The target is a CpXC domain-containing protein from a Bacillota bacterium.

Target sequence: MSTCITKEISCPECGAVNRVDLWPGMDRREKPLLRKKVLEESLFYWVCPHCGYRALMEYPCVYHDRDLGFLLCLLPEGTGDVPERLPPLPEKLRLRLVTTPAQMKEKVLLFESGYDDVAMELVKYSLTQLVVEKWHIPSATAYFTKADEKEIEFAFFRPGQTRPVLQRTRMKAYRQAREILKLLHYHDGKGFVAVDMALAAELFEQFRHLEQEDE

Starting nanobody, numbered sequentially along the chain: QVQLQESGGGLVQAGDSLRLSCAASGRGYRTILMGWFRQAPGKEREFVAASGRKTVYADSVKGRFTISRNNAKNTVYLQMNSLKPEDTAVYYCVALMIPRGRPLNLLDIEDYWGQGTQVTVSS

Folding the sequences together gives this model.
């Protein structure tokens, strides 16, 4: 079920009043063009038609893909709670909470490619540990971009930078992550689950505690 | 190089017991976990049991199978009791290893598999 709200906003640069369409609810089957906007990151990106001022306009919304069985809730930091009014949910629906449009895009790419996002987050976590060590930086932000039978590609951003550096690792790592999740008896928690680096770190620590002691 | 040596398979009757063993060897690596997978004809390979700091079992074998280790020999054992025809499969020993001197990271893990040993449970 897709919903549209039109709001008037004032450009912070020039003061011009503009009407902008917001999409609190998106259904991929009903509105396939919204998928394109999510993947292009244009849905939340506003350009003032009078002066060209550009801004990221994040707002709470949901994205439903009925065919692949997932529901994403985007809840930008400081903008409220999980939406209360949802349609009746199928029993096999993956519920995910994300806080940025880039994370929403990543989940769509992951699920459309047929990958387990929890397993992939473990791969991302492990690769990030190696990348930050190699680059001598305290942290990096990374996003899954694509994979094939041999390799997985992630886009890595250094702190404060907007241009990514691509990093690749072997698909074997994803298969190993899938087996680790089985070993841990991992199951999604109830409700919307944040599948992020904090969850990956927690799961990796659980795996570390299974490791036999050094001899 | 890493080598896994499995033993203990065979043909038994339903209700019987069987014990599998697997010894791992390899210079320059340390073992993270050892365990067993199985593959029945026409089915995907499935997890059976793993032994590390503690043991983990697939639901289908809990209470019937017991995994144990001899750390000095780097050997894992699978005691299979109350065998059923659906336990018929090729059983593979698996060791997860990393190079010595490395902290645990998923990307450094290498999995090594035995050749497999046939277990056949007749009805």
């Amino acid at each position: 079920m897709s919903t549209c709200i039109t709001k008037e906003i004032s450009c912070p640069e020039c003061g011009a009043v503009n009407r902008v369409d917001l999409w609190p609810g998106m259904d991929r089957r009903e509105k396939p063009l919204l998928r394109k906007k999510v993947l292009e990151e244009s849905l939340f990106y506003w350009v003032c038609p009078h002066c060209g001022y550009r801004a990221l306009m994040e707002y709470p919304c949901v994205y439903h893909d009925r065919d692949l069985g997932f529901l994403l809730c985007l809840l930008p930091e400081g903008t409220g709670d999980v939406p209360e009014r949802l349609p009746p949910l199928p029993e096999k629906l993956r519920l995910r909470l994300v806080t940025t449009p880039a994370q929403m895009k990543e989940k769509v790419l992951l699920f459309e490619s047929g990958y387990d996002d929890v397993a992939m987050e473990l791969v991302k976590y492990s690769l990030t540990q190696l990348v930050v060590e190699k680059w001598h930086i305290p942290s990096a932000t990374a996003y899954f971009t694509k994979a094939d039978e041999k390799e997985i590609e992630f886009a890595f951003f250094r702190p404060g930078q907007t241009r990514p550096v691509l990093q690749r690792t072997r698909m074997k790592a994803y298969r190993q992550a899938r087996e680790i999740l089985k070993l841990l008896h991992y199951h999604d928690g109830k409700g919307f689950v944040a599948v992020d680096m904090a969850l990956a770190a927690e799961l990796f620590e659980q795996f570390r505690h299974l490791e036999q002691e050094d001899e | 190089q890493v080598q896994l040596q499995e033993s203990g398979g065979g043909l038994v009757q339903a209700g019987d017991s069987l014990r599998l063993s697997c010894a791992a060897s390899g210079r320059g690596y340390r073992t993270i976990l050892m365990g067993w997978f199985r593959q029945a004809p026409g089915k995907e390979r499935e997890f059976v049991a793993a032994s590390g700091r503690k043991t983990v079992y697939a639901d289908s074998v809990k209470g019937r199978f017991t995994i144990s280790r001899n750390n000095a020999k780097n050997t894992v054992y699978l005691q299979m009791n109350s065998l059923k025809p659906e336990d018929t499969a090729v059983y593979y020993c698996v060791a997860l290893m990393i190079p010595r001197g490395r902290p645990l990271n998923l990307l450094d893990i290498e999995d090594y598999w035995g050749q497999g040993t046939q277990v056949t449970v007749s009805s």

Every structure and binding effect described here was predicted by computation, not measured.

## Mutant 1: R53V+L106F

The binder's Arg53, in CDR2, met the target's His209 and Leu210 and formed a salt bridge with Glu213. Leu106, in CDR3, nestled among the target's Val123, Ala173, Gln176 and Ala177. Predicted binding was greatly reduced, and the starting design remained the running best. The complex could not be modelled reliably; losing the charge or crowding the helices with a ring could each be responsible.

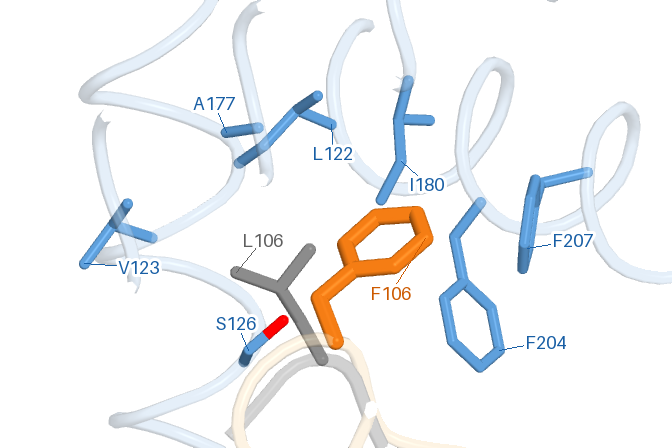
L106F near target Val123, Ala177 and Ile180, with the old side chain gray, the new one orange and target residues blue. Dashes in these pictures mark polar contacts in a single prediction; some don't hold up in repeat predictions, and the text doesn't count them.

## Mutant 2: L33F+R53H

Leu33, in the binder's CDR1, rested against target Phe207 and Leu210, while Arg53 paired with target Glu213. The mutant was predicted to bind more weakly. Phe33 traded Leu210 for Leu183, and His53 kept its backbone hydrogen bond to Leu210 but not the salt bridge. Histidine, shorter and mostly neutral, was probably a poor partner for the glutamate.

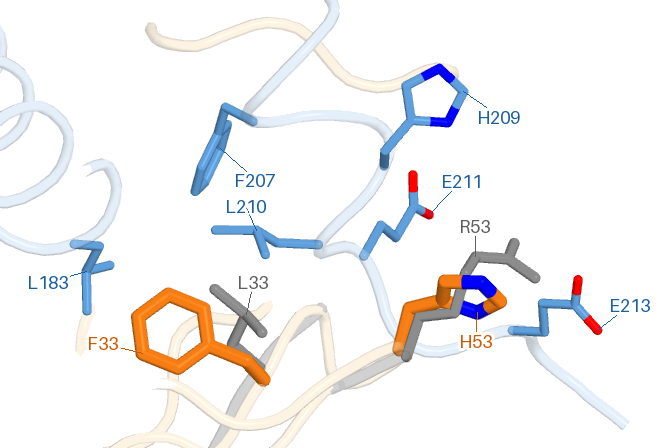
R53H and L33F with target Leu183, Phe207, Leu210 and Glu213.

## Mutant 3: A50S+K54Y

In the binder's CDR2, Ala50 grazed target Leu183 and Lys54 lay against target Leu210. Predicted binding was sharply reduced. Ser50 still only brushed Leu183, and Tyr54 hardly reached His209 or Leu210. A rigid ring may have followed this surface less well than lysine's flexible chain.

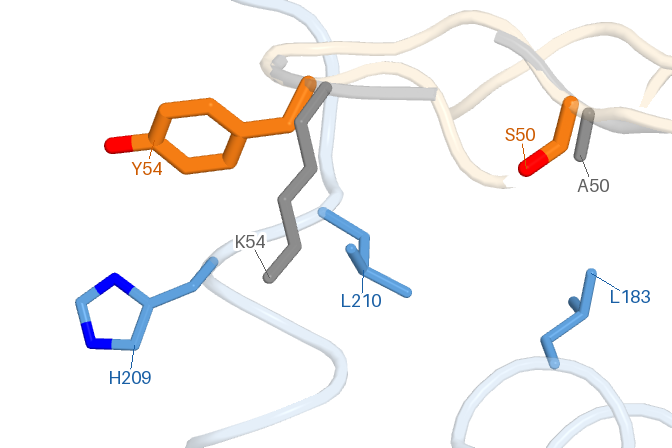
K54Y and A50S with target Leu183, His209 and Leu210.

## Mutant 4: T31I+D108F

The binder's Thr31, in CDR1, touched target Gln212 and hydrogen-bonded to it through its backbone. Asp108, in CDR3, had no lasting contact. Predicted binding was improved, and this mutant became the running best. Ile31 stayed against Gln212 without the hydrogen bond, Phe108 reached target Leu130, and binder Arg100 gained a salt bridge with target Asp214. Covering a leucine with a nonpolar ring plausibly helped, though neither substitution was tested alone.

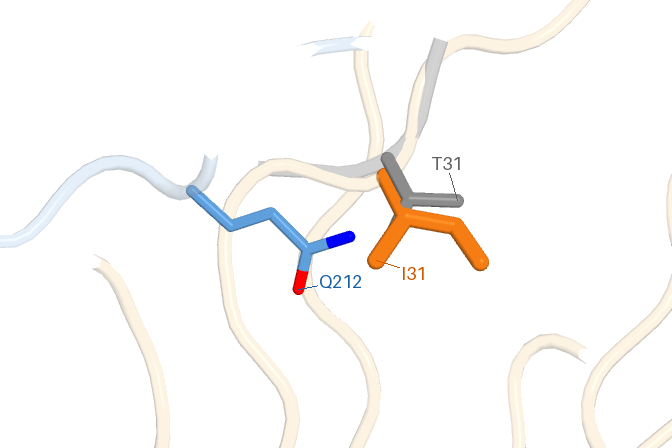
T31I beside target Gln212.

## Mutant 5: P99K+P103R

Neither proline, both in the binder's CDR3, made steady contact with the target. The mutant was predicted to bind more tightly and took over as the running best, carrying Ile31 and Phe108 forward. Arg103 formed a salt bridge with target Glu133 and a hydrogen bond to the backbone of Gln129, while Lys99 found no partner. The arginine's bonds are the likelier explanation, but removing either proline could also have relaxed the loop.

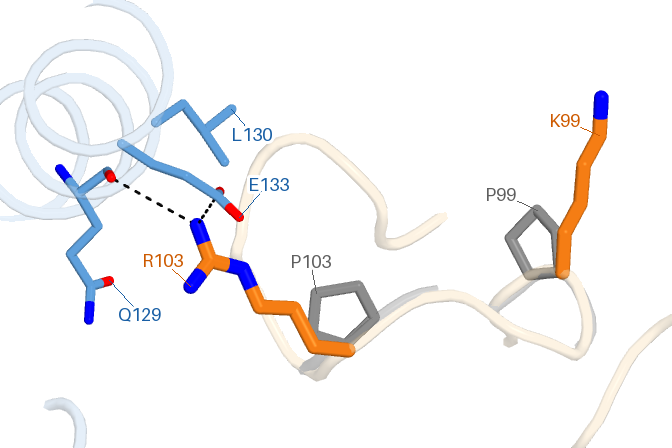
P103R and P99K with target Gln129, Leu130 and Glu133.

## Mutant 6: I32Y+L107W

The binder's Ile32, in CDR1, leaned on target Glu211 and shared a backbone hydrogen bond with Gln212. Leu107, in CDR3, sat among target Ser126, Leu127, Leu130 and Thr169. Predicted binding was greatly reduced, and no dependable arrangement emerged. Either large aromatic may have been a poor match for a site that suited a branched aliphatic side chain.

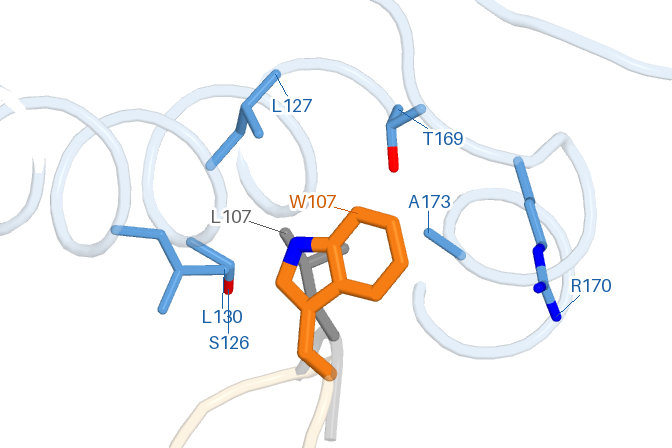
L107W among target Ser126, Leu127, Leu130 and Thr169.

## Mutant 7: R53A+L106I

In the running best, Arg53 engaged target Leu210, Glu211 and Glu213, and Leu106 touched target Leu122, Val123, Gln176 and Ala177. The mutant was predicted to bind far more weakly, with no trustworthy placement. Every replacement of Arg53 had now fared poorly, suggesting that its reach and charge mattered. Isoleucine's different branching may also have disturbed the fit at 106.

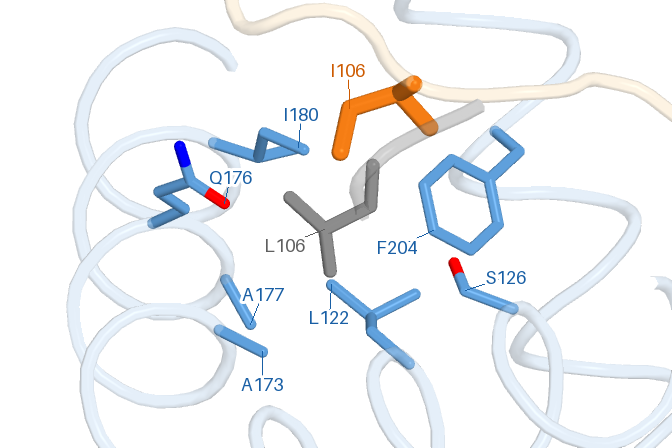
L106I among target Leu122, Gln176, Ala177 and Ile180.

## Mutant 8: Y57F+N105Q

The backbone of the binder's Tyr57, in CDR2, hydrogen-bonded to target His185. Asn105, in CDR3, bonded to the backbone of target Ser126 and touched Leu130. Predicted binding was much reduced, and the complex was too uncertain to interpret. Phenylalanine could in principle keep a backbone bond, so suspicion falls on glutamine, whose extra carbon may have misplaced the amide.

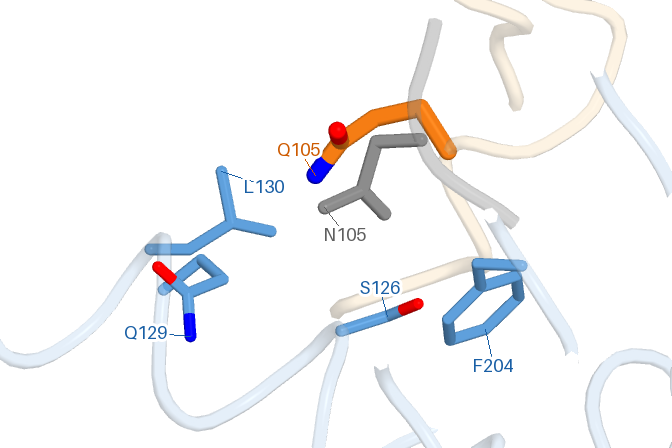
N105Q near target Ser126, Gln129 and Leu130.

## Mutant 9: G52E+D59V

In the binder's CDR2, Gly52 skimmed target Leu210 and Gln212, and Asp59 skimmed target His185. This pair was predicted to bind much more weakly. Glu52 pressed against Leu210 and Gln212, Val59 made no steady contact, and binder residues 30, 31 and 56 each lost a contact. A side chain at 52 may have wedged the surfaces apart, here also bringing negative charge toward an acidic tail.

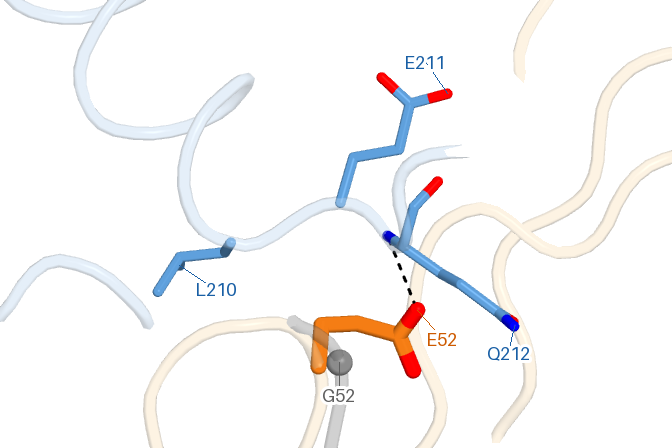
G52E beside target Leu210, Glu211 and Gln212.

## Mutant 10: G52T+I109H

The binder's Gly52 lay just within reach of target Leu210 and Gln212. Ile109, in CDR3, touched target Phe207 and hydrogen-bonded through its backbone to Gln176. Predicted binding was greatly reduced. The nanobody docked differently, with Thr52 against target Glu13 and His109 unengaged. Bulk at 52 or polarity beside Phe207 could have disfavored the original arrangement.

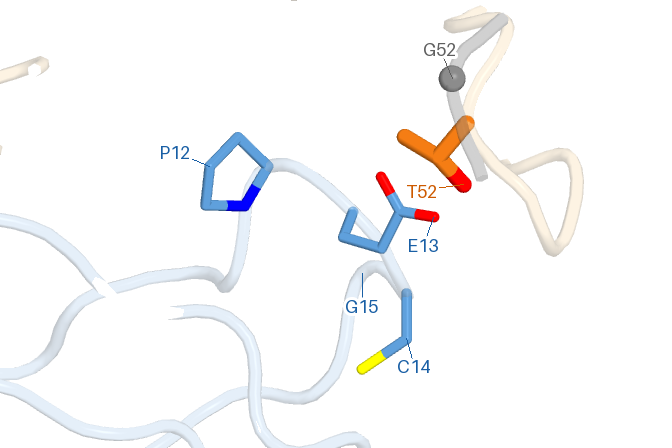
G52T near target Pro12, Glu13 and Cys14, with the old binder laid onto the new pose.

## Mutant 11: A50V+D111E

The binder's Ala50 brushed target Leu183, and Asp111, in CDR3, hydrogen-bonded to target Gln176. The mutant was predicted to bind more weakly. Val50 made fuller contact with Leu183, but Glu111 scarcely met Gln176, and binder Tyr57 lost its bond to target His185. The longer acid probably fitted less well, and valine may have nudged CDR2 out of place.

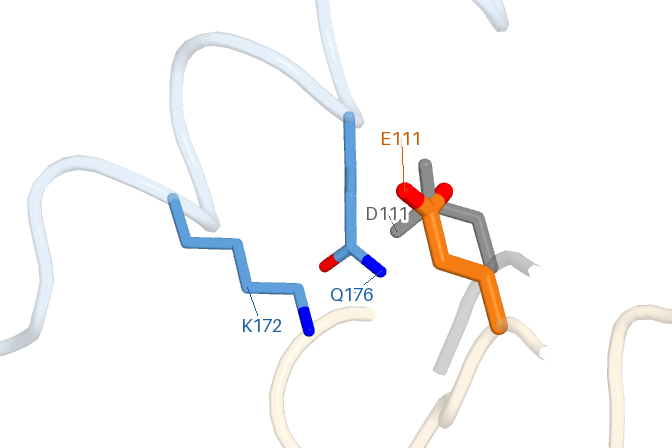
D111E near target Lys172 and Gln176.

## Mutant 12: I31T+L104P

The binder's Ile31 rested on target Gln212, and Leu104, in CDR3, on target Phe204 and Arg208. Predicted binding was reduced. The restored Thr31 only grazed Gln212, while Pro104 kept Arg208 but lost Phe204. Both substitutions removed nonpolar surface, which may explain the result, though proline also constrains the backbone.

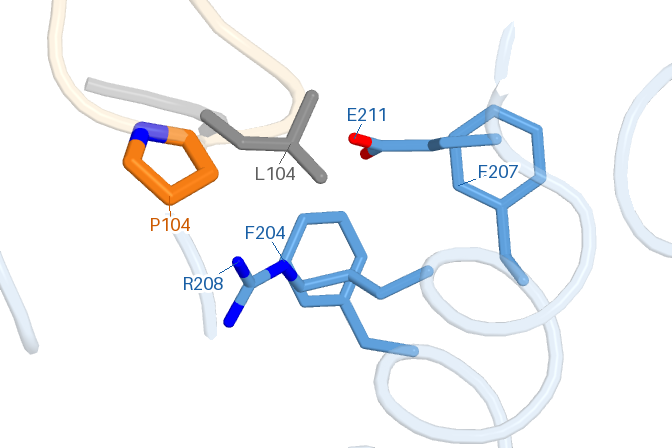
L104P near target Phe204, Phe207 and Arg208.

## Mutant 13: G52T+L107F

The binder's Gly52 lightly touched target Leu210 and Gln212, while Leu107 occupied the site around target Leu127 and Leu130. Weaker binding was predicted. Phe107 kept all of leucine's partners and added Ala173. Thr52, however, drifted toward target Leu183, and CDR1 lost contacts with target Gln212 and Asp214. As with the earlier Gly52 replacements, the tail seemed to be disturbed, so the ring at 107 may have been tolerated.

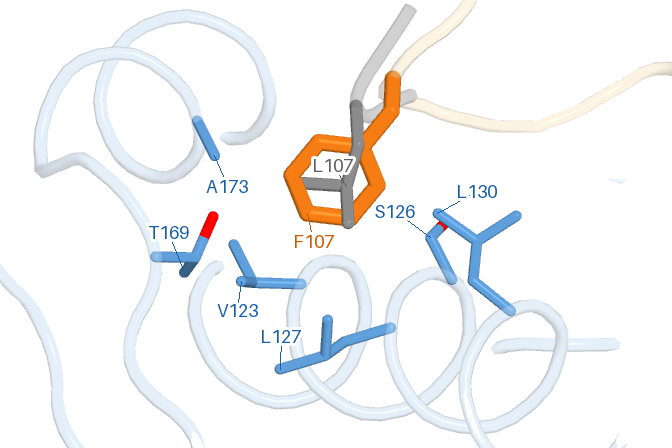
L107F among target Ser126, Leu127, Leu130, Thr169 and Ala173.

## Mutant 14: I32V+L107I

The binder's Ile32 held target Glu211 and Gln212, and Leu107 contacted target Ser126, Leu127, Leu130 and Thr169. Predicted binding was sharply reduced. The nanobody shifted, leaving Val32 without a steady partner and Ile107 faintly touching target Glu58. Both substitutions were conservative, so exact shape probably mattered at one or both sites.

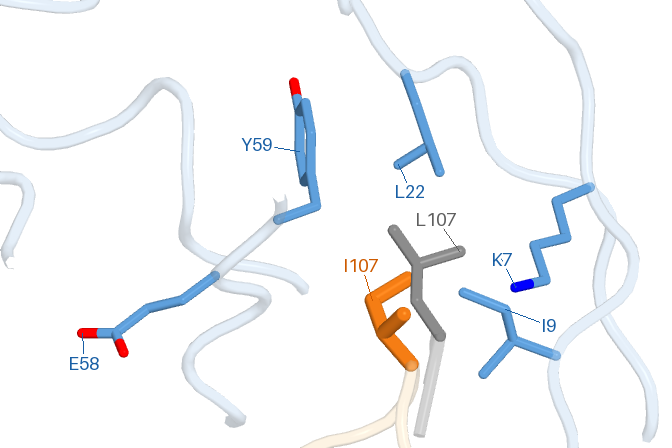
L107I near target Leu22, Glu58 and Tyr59, with the old binder laid onto the new pose.

## Mutant 15: R30N+I31Y

In the binder's CDR1, Arg30 formed a salt bridge with target Glu211 and touched Asp214, while Ile31 met target Gln212. The mutant was predicted to bind far more weakly. It adopted another orientation, with neither new residue engaged. Losing a positive charge beside the acidic tail is a plausible cause, although tyrosine's bulk may have contributed.

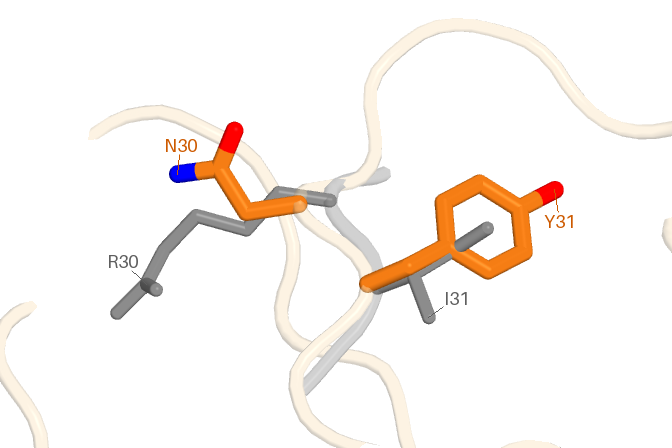
R30N and I31Y, with the old binder laid onto the new pose and no target residue close enough to draw.

## Mutant 16: V56I+F108G

The binder's Val56, in CDR2, lay against target Leu210, and Phe108 against target Leu130. Predicted binding was reduced. Ile56 added a contact with target Leu183, but Gly108 touched nothing steadily. Losing the ring, or loosening the loop with glycine, likely outweighed any gain at 56.

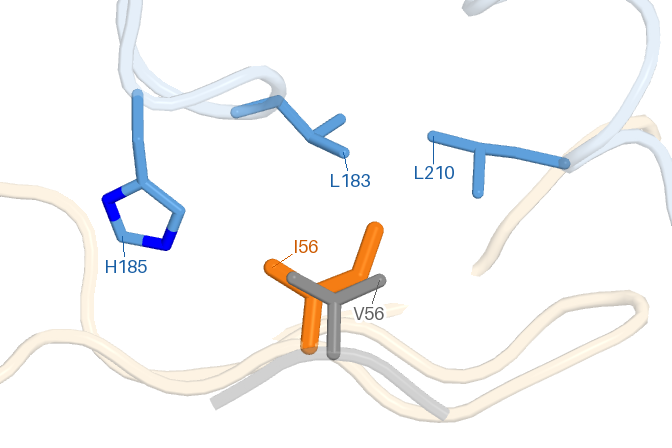
V56I with target Leu183, His185 and Leu210.

## What the target wants

The best design overall was mutant 5, carrying T31I+D108F+P99K+P103R, and it was predicted to bind far more tightly than the starting nanobody.

Final sequence: QVQLQESGGGLVQAGDSLRLSCAASGRGYRIILMGWFRQAPGKEREFVAASGRKTVYADSVKGRFTISRNNAKNTVYLQMNSLKPEDTAVYYCVALMIKRGRRLNLLFIEDYWGQGTQVTVSS

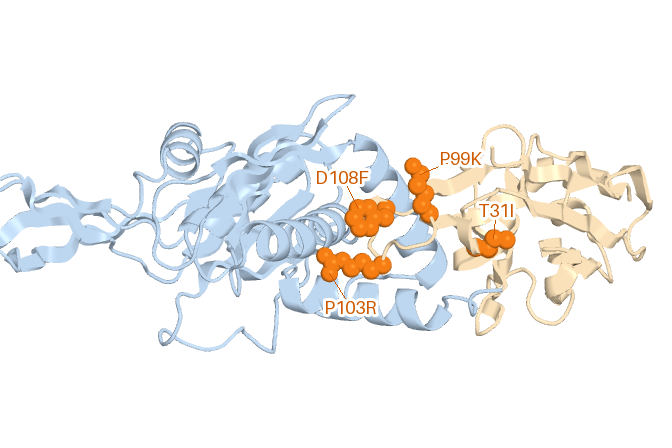
The whole final complex, with the target pale blue, the binder pale orange and side chains that differ from the start as orange spheres.

The predictions favor a nonpolar CDR3 against the target's helices: Leu104 at Phe204, Leu106 near Val123 and Ala177, Leu107 at Leu127, Phe108 at Leu130 and Ile109 at Phe207. They also favor short polar side chains alongside, with the binder's Asn105 bonding to target Ser126 and Asp111 to target Gln176.

Around this core, the models favor arginines facing acids. The binder's Arg30, Arg53 and Arg100 paired with Glu211, Glu213 and Asp214 of the target's tail, and Arg103 with target Glu133. Isoleucines at binder positions 31 and 32 and glycine at 52 appeared to suit the tail's close approach.

The predictions argue against removing those charges, adding a side chain at 52, or assuming that similar residues are interchangeable at 32, 105–107 and 111. Since all substitutions came in pairs, each preference remains an inference.